Interviewer: The target is a bacterial DUF86 domain-containing protein: MTPRTIRAEVVLDKAAWVRAMLGELQRLPLATEEQFLSDHRNPAAAESFLRRALEGLLDLGRHILSKGFGEGVVEYKKVAERLAEHGVITGPSGQRLVEMAGYRNRLVHFYDEPTRQELYEICTKQLADVEGVLDEILAWLRRHPERLDTSL

The starting minibinder is: GWDARARRTGEAIARYLREEAGLEIPARRIQRALQAVFPIQTDGLGDDEEGLKAAFRVAVENVIEKLRPRLPPDDYRRFAAWARRHAEEEARR

Modelled complex:
Amino acid sequence: MTPRTIRAEVVLDKAAWVRAMLGELQRLPLATEEQFLSDHRNPAAAESFLRRALEGLLDLGRHILSKGFGEGVVEYKKVAERLAEHGVITGPSGQRLVEMAGYRNRLVHFYDEPTRQELYEICTKQLADVEGVLDEILAWLRRHPERLDTSL
Amino acid sequence: GWDARARRTGEAIARYLREEAGLEIPARRIQRALQAVFPIQTDGLGDDEEGLKAAFRVAVENVIEKLRPRLPPDDYRRFAAWARRHAEEEARR
Repeated sequence: MTPRTIRAEVVLDKAAWVRAMLGELQRLPLATEEQFLSDHRNPAAAESFLRRALEGLLDLGRHILSKGFGEGVVEYKKVAERLAEHGVITGPSGQRLVEMAGYRNRLVHFYDEPTRQELYEICTKQLADVEGVLDEILAWLRRHPERLDTSL
Repeated sequence: GWDARARRTGEAIARYLREEAGLEIPARRIQRALQAVFPIQTDGLGDDEEGLKAAFRVAVENVIEKLRPRLPPDDYRRFAAWARRHAEEEARR
């Protein structure tokens, strides 16, 4: 019996959320590190939007594991690993998503917060990776329409 | 648009199944099944007309496969042929 209860509406809502948060990040003053750091509100906004983007992506992965594969995975790093092991994303993208899970965990832990310089680097160098992982997940679903909830 | 095509196709399939095979499935349920697959297939395509037509065919094929266990083999074969032709005609509208 193949689990086929992944809901397209949930997938698309989370994809839209991730894209919206990436858009907010891209509207920050990122042209130079000096500009970004000139207002302490820029790192604060980056922290918030990045966390929300990463949680959205990882929660989408958790939905796929739960509804598509029957796996109740709680830890975000494990979500990334299991997606790659099932072939939903590639091995390299799985490694990038594990790193993203690490960043998300640091963003919520008081003692591990990324520095403002780290936030600038993530926002300028790694947002394309976030979008790339999302695109791989959507490409996987396009190849597997039978995984979607389409009961008749 | 494509939502209208999904609605019309759901209605046509529901009518076909009722009239030709005695199988009652609400048209809205078939429409929702098409609309579950089509938006996933078309994410990022924009105005790529050939891509949109292919995505609609995938959505209809998913419905056809779901109905295989619901119909006797001869009825299924005729339904599948009819539904594929219907999908081609709707994609061109």

Designer: All structures and outcomes here are computed predictions, unverified by measurement.

Interviewer: In the first round, do the binder edits I30M and A33S weaken its hold?

Designer: Yes, the predicted hold is much reduced. Binder A33 rests against target T150, while I30 only grazes target L152. The variant cannot be placed reliably on the target, so no new contacts explain the loss. The starting design remains the template.

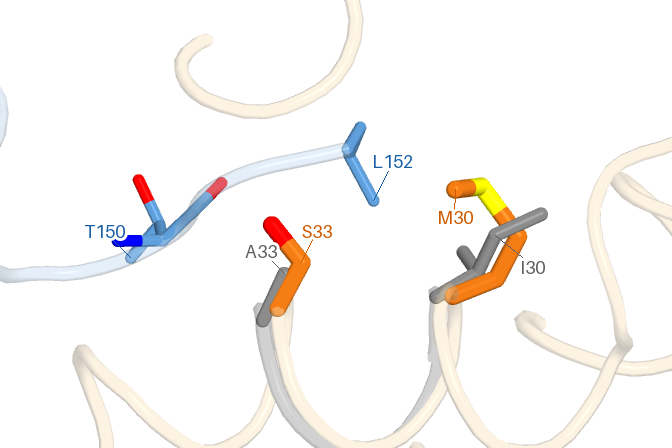
Binder edits I30M and A33S are overlaid on the earlier pose near target T150 and L152, with old side chains gray, new ones orange and target residues blue. Each close-up shows one of several predicted models, with close polar atoms joined by dashes; the text follows the consensus of the predictions, so the two can differ.

Interviewer: Are I30K, V37W and L67I harmful or helpful?

Designer: Very harmful, apparently, with no dependable binding pose predicted. In the template, V37 touches target P145 and L67 meets target L152. Tryptophan may be too bulky, or lysine may bring charge too near that target leucine, but the effects cannot be separated.

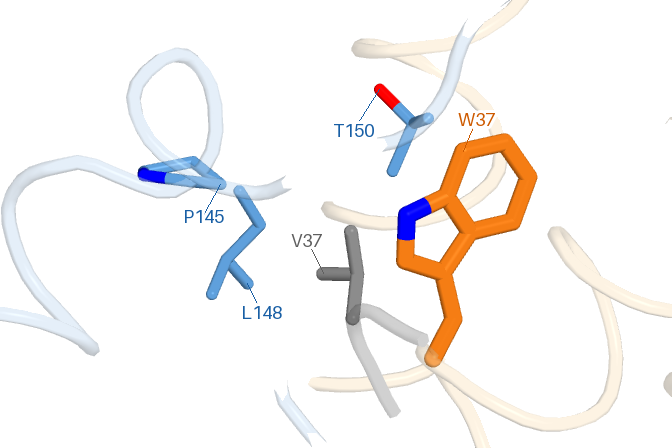
Binder edit V37W is overlaid on the earlier pose beside target P145, L148 and T150.

Interviewer: Choose one label for R29K, Q41M and K66N: beneficial, detrimental or neutral.

Designer: Beneficial, by a large predicted margin. Binder K29 keeps the contact with target L152 and adds a hydrogen bond to the S151 backbone. M41 gives up glutamine's bond to the target R142 backbone but lies against both R142 and P145. Where K66 simply touched target T150, N66 hydrogen-bonds to its side chain and backbone, and also contacts target R4 and L152.

Added polar bonds to the target's tail may outweigh some lost packing at binder V37 and I40, though no edit earns the credit alone. All three enter the template.

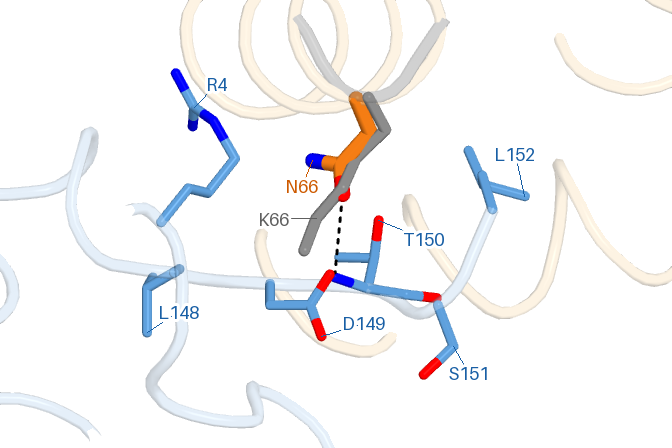
Binder edit K66N is shown in the new pose, with the old binder overlaid, near target R4, T150 and L152.

Interviewer: Would you expect A33L and L67A to destabilise the complex?

Designer: Yes, it is likely destabilised severely, and its arrangement becomes uncertain. Binder A33 and L67 both touch target L152, and A33 also meets T150. Enlarging one could crowd the tail, while shrinking the other could remove its support.

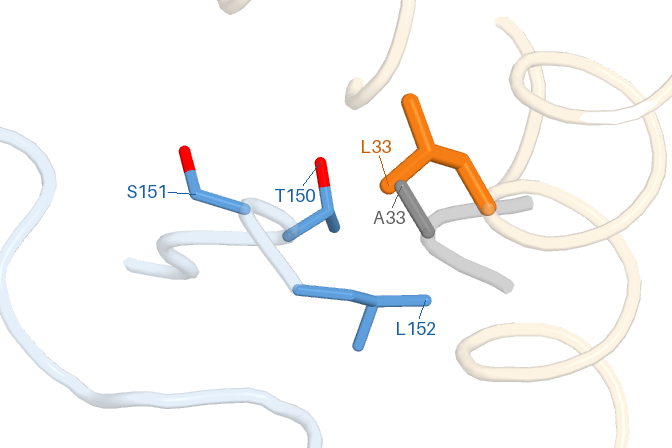
Binder edit A33L appears beside target T150, S151 and L152.

Interviewer: Do I40Q and L67Y loosen the binder's grip?

Designer: Yes, the modelled grip is far weaker, with no trustworthy pose. I40, on the binder's second helix, sits against target A8, V11 and L148. That nonpolar patch probably suits a polar amide poorly, although a larger tyrosine beside target L152 could also contribute.

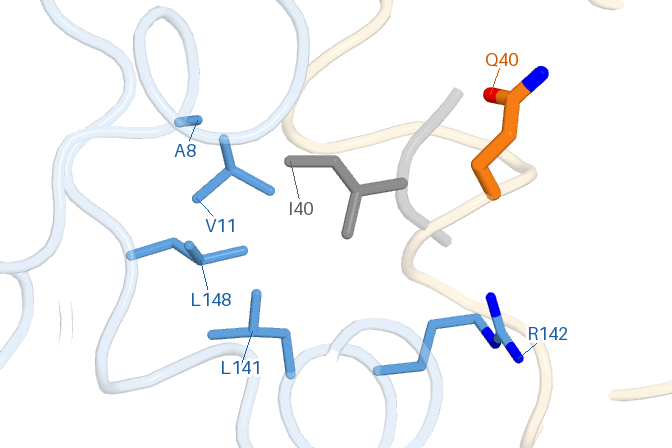
Binder edit I40Q is shown among target A8, V11 and L148.

Interviewer: Do D43W, N62H and R70E help or harm?

Designer: They apparently do great harm, leaving no reliable predicted placement. Binder D43, in a loop, forms salt bridges with target R19 and R142, which tryptophan cannot make. N62 and R70 hydrogen-bond to the target backbone at L148 and L152 respectively, so several polar links are at risk together.

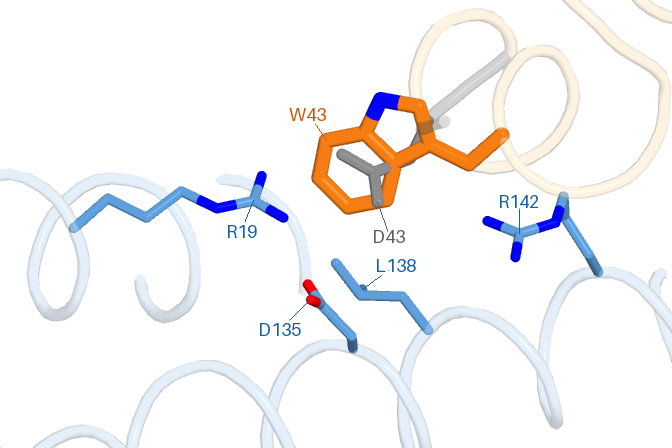
Binder edit D43W is overlaid on the earlier pose near target R19, D135 and R142.

Interviewer: Which label fits I40L with D43N?

Designer: Detrimental, strongly so in the prediction. Binder L40 keeps target V11 and gains L12, but loses A8 and L148. N43 hydrogen-bonds to target R19 and D135, removing the like-charge pairing with D135 but also both salt bridges. Isoleucine's shape, aspartate's charge or both seem to matter.

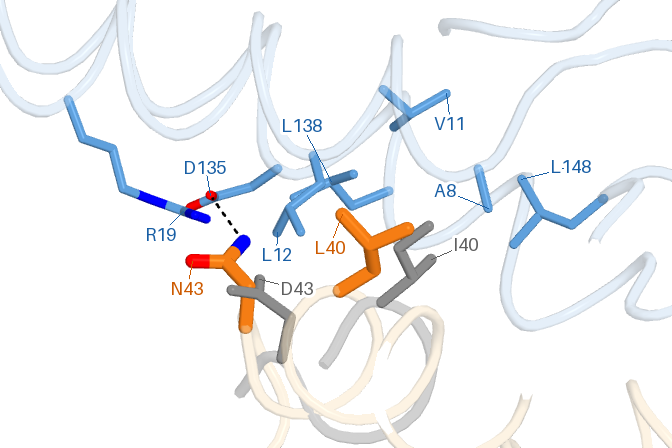
Binder edits I40L and D43N appear with target A8, V11, L12, R19 and D135.

Interviewer: Would K29M, M41I and E65K make the complex less stable?

Designer: Yes, likely much less stable. Binder M29 still touches target L152, but its side chain cannot donate lysine's hydrogen bond to S151. The shorter, branched I41 keeps target R142 and loses P145. Position 65 trades packing against target R4 for a backbone hydrogen bond. Binder D43 also loses its salt bridge to R142, which may add to the cost.

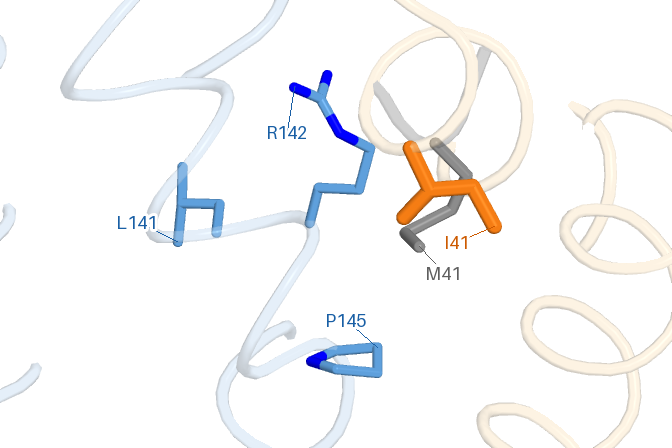
Binder edit M41I is shown beside target L141, R142 and P145.

Interviewer: Do T42S and E65Q reduce the hold?

Designer: No, the predicted hold becomes firmer. Neither threonine nor serine at binder position 42 makes a lasting target contact, and Q65 lies against target R4 as glutamate did. The contacts do not explain the gain. Both edits join the template.

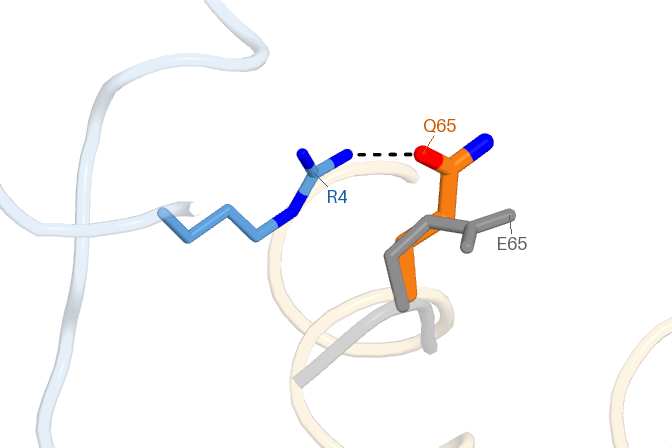
Binder edit E65Q appears next to target R4.

Interviewer: Is pairing N62S with Q65L helpful or harmful?

Designer: Very harmful, according to the prediction. Binder N62 hydrogen-bonds to the target backbone at P145 and L148, whereas the shorter serine reaches only P145. L65 leaves target R4 for E146. Elsewhere, binder A36 loses its contacts and D43 loses its bridge to target R142, suggesting a wider shift.

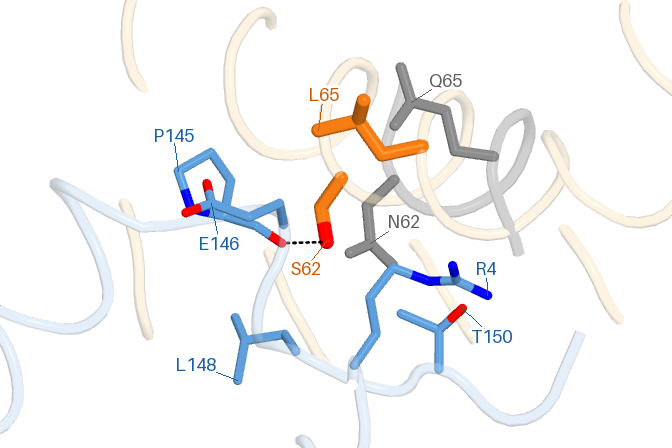
Binder edits N62S and Q65L are shown with target R4, P145, E146 and L148.

Interviewer: Are D43E and Q65Y beneficial, detrimental or neutral?

Designer: Detrimental, with a large computed loss. Binder E43 keeps the salt bridge to target R19 but loses both the bridge and the backbone hydrogen bond to R142. Y65 contacts target E146 instead of R4. Side-chain length may matter alongside charge at 43, though the tyrosine could be responsible too.

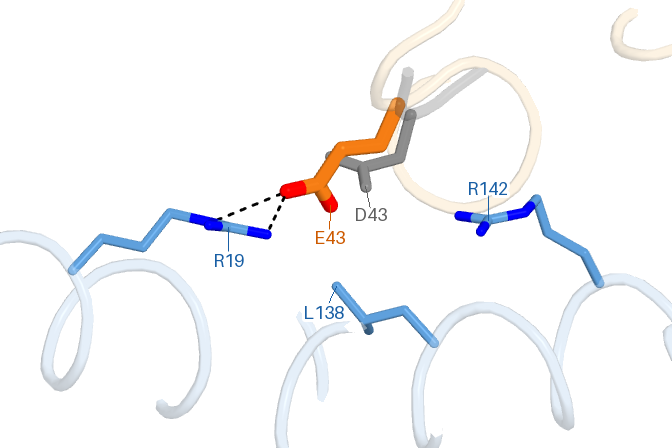
Binder edit D43E appears among target R19, L138 and R142.

Interviewer: Should I40E and N66R destabilise the complex?

Designer: Yes, likely by a lot, and no convincing pose emerges. Replacing binder I40 would put a charge against nonpolar target A8, V11 and L148. The long arginine may also fit poorly where N66 bonds to target T150.

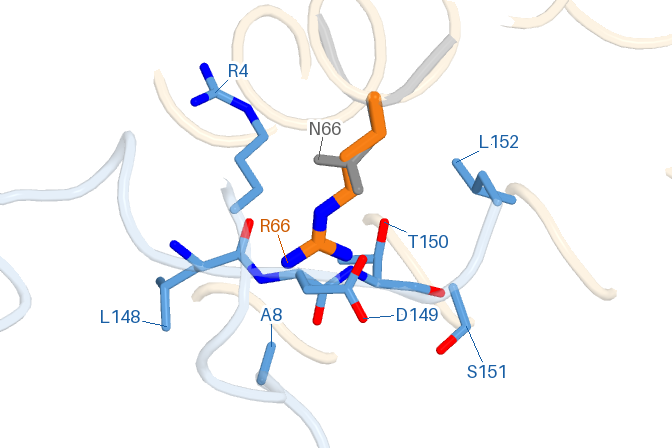
Binder edit N66R is overlaid on the earlier pose near target R4, T150 and L152.

Interviewer: Do A36T and A91V weaken the hold?

Designer: Yes, the expected hold is reduced. Binder T36 keeps alanine's contacts with target A8 and E9 and adds L12, while position 91 has no persistent target contact either way. The cause is unclear, though both new residues branch near the backbone and generally suit helices less well than alanine.

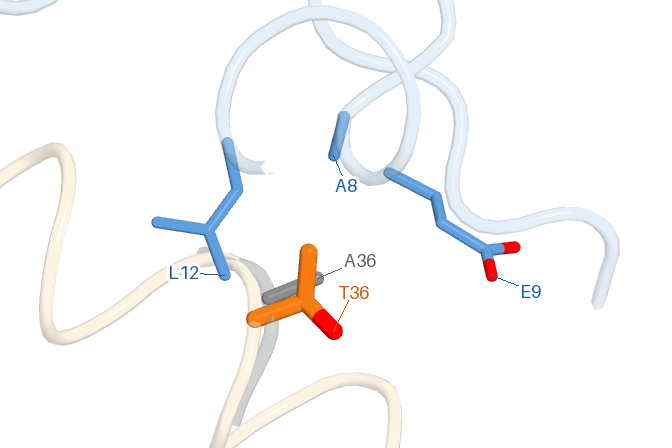
Binder edit A36T is shown against target A8, E9 and L12.

Interviewer: Are Q35H and N62F harmful or helpful?

Designer: Very harmful, apparently, and the predicted placement becomes unreliable. Binder Q35 only brushes target L12. Phenylalanine at 62 cannot reproduce asparagine's hydrogen bonds to target P145 and L148, a plausible cause that this pair does not isolate.

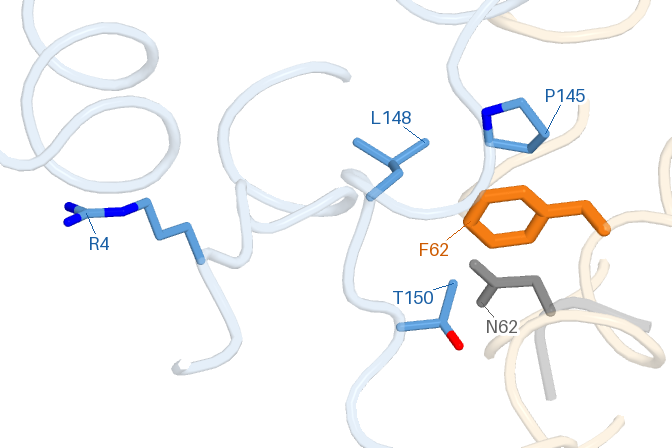
Binder edit N62F appears near target P145, L148 and T150.

Interviewer: How would you label V63A with N66S?

Designer: Beneficial, as modelled. Binder V63 rested against target L152, which alanine only skims. S66 gives up asparagine's hydrogen bonds to target T150 and hardly reaches R4, T150 or L152. These thinner contacts do not account for the improvement, but they suggest the T150 bonds are dispensable. Both edits are carried forward.

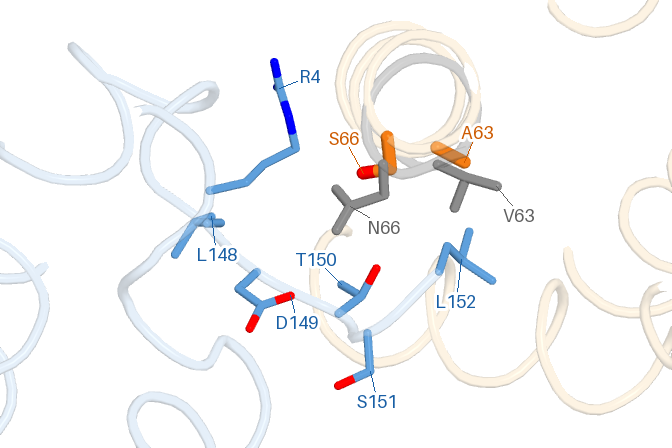
Binder edits V63A and N66S are shown with target R4, T150 and L152.

Interviewer: Which design comes out best overall?

Designer: This latest template, predicted to be far better than the start and to have a confident interface. It carries R29K, Q41M, T42S, V63A, E65Q and K66S: GWDARARRTGEAIARYLREEAGLEIPARKIQRALQAVFPIMSDGLGDDEEGLKAAFRVAVENAIQSLRPRLPPDDYRRFAAWARRHAEEEARR

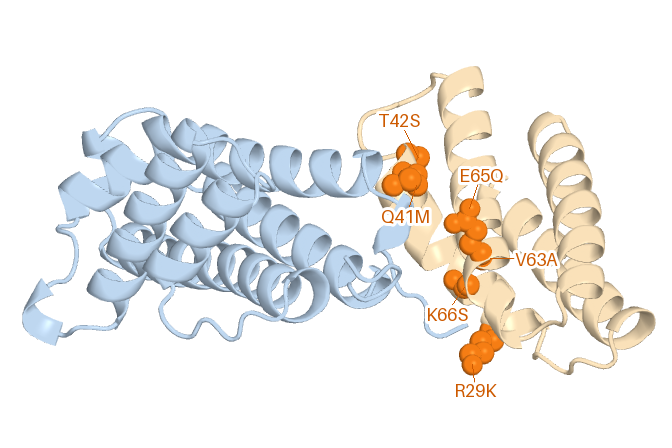
The whole final complex shows the target in pale blue and the binder in pale orange, with side chains that differ from the start as orange spheres.

Interviewer: What does this target want from a binder?

Designer: The predictions favor a nonpolar face on the binder's second helix: I40 against target A8, V11 and L148, a flexible M41 across target R142 and P145, and small alanines at 33 and 36. In the following loop, they favor the short, acidic D43 bridging target R19 and R142.

Along the target's tail, they favor hydrogen-bond donors for its backbone, with binder K29 reaching S151 and binder N62 reaching P145 and L148. Binder L67 supplies a nonpolar partner for target L152, and the neutral Q65 hydrogen-bonds to target R4 in the final design. Small residues do well together at 63 and 66.

The predictions disfavor designs with polar residues at 40, replacements for D43, N62 or L67, or added bulk at 33 and 36. Because every round combines edits, each single-position preference remains an inference.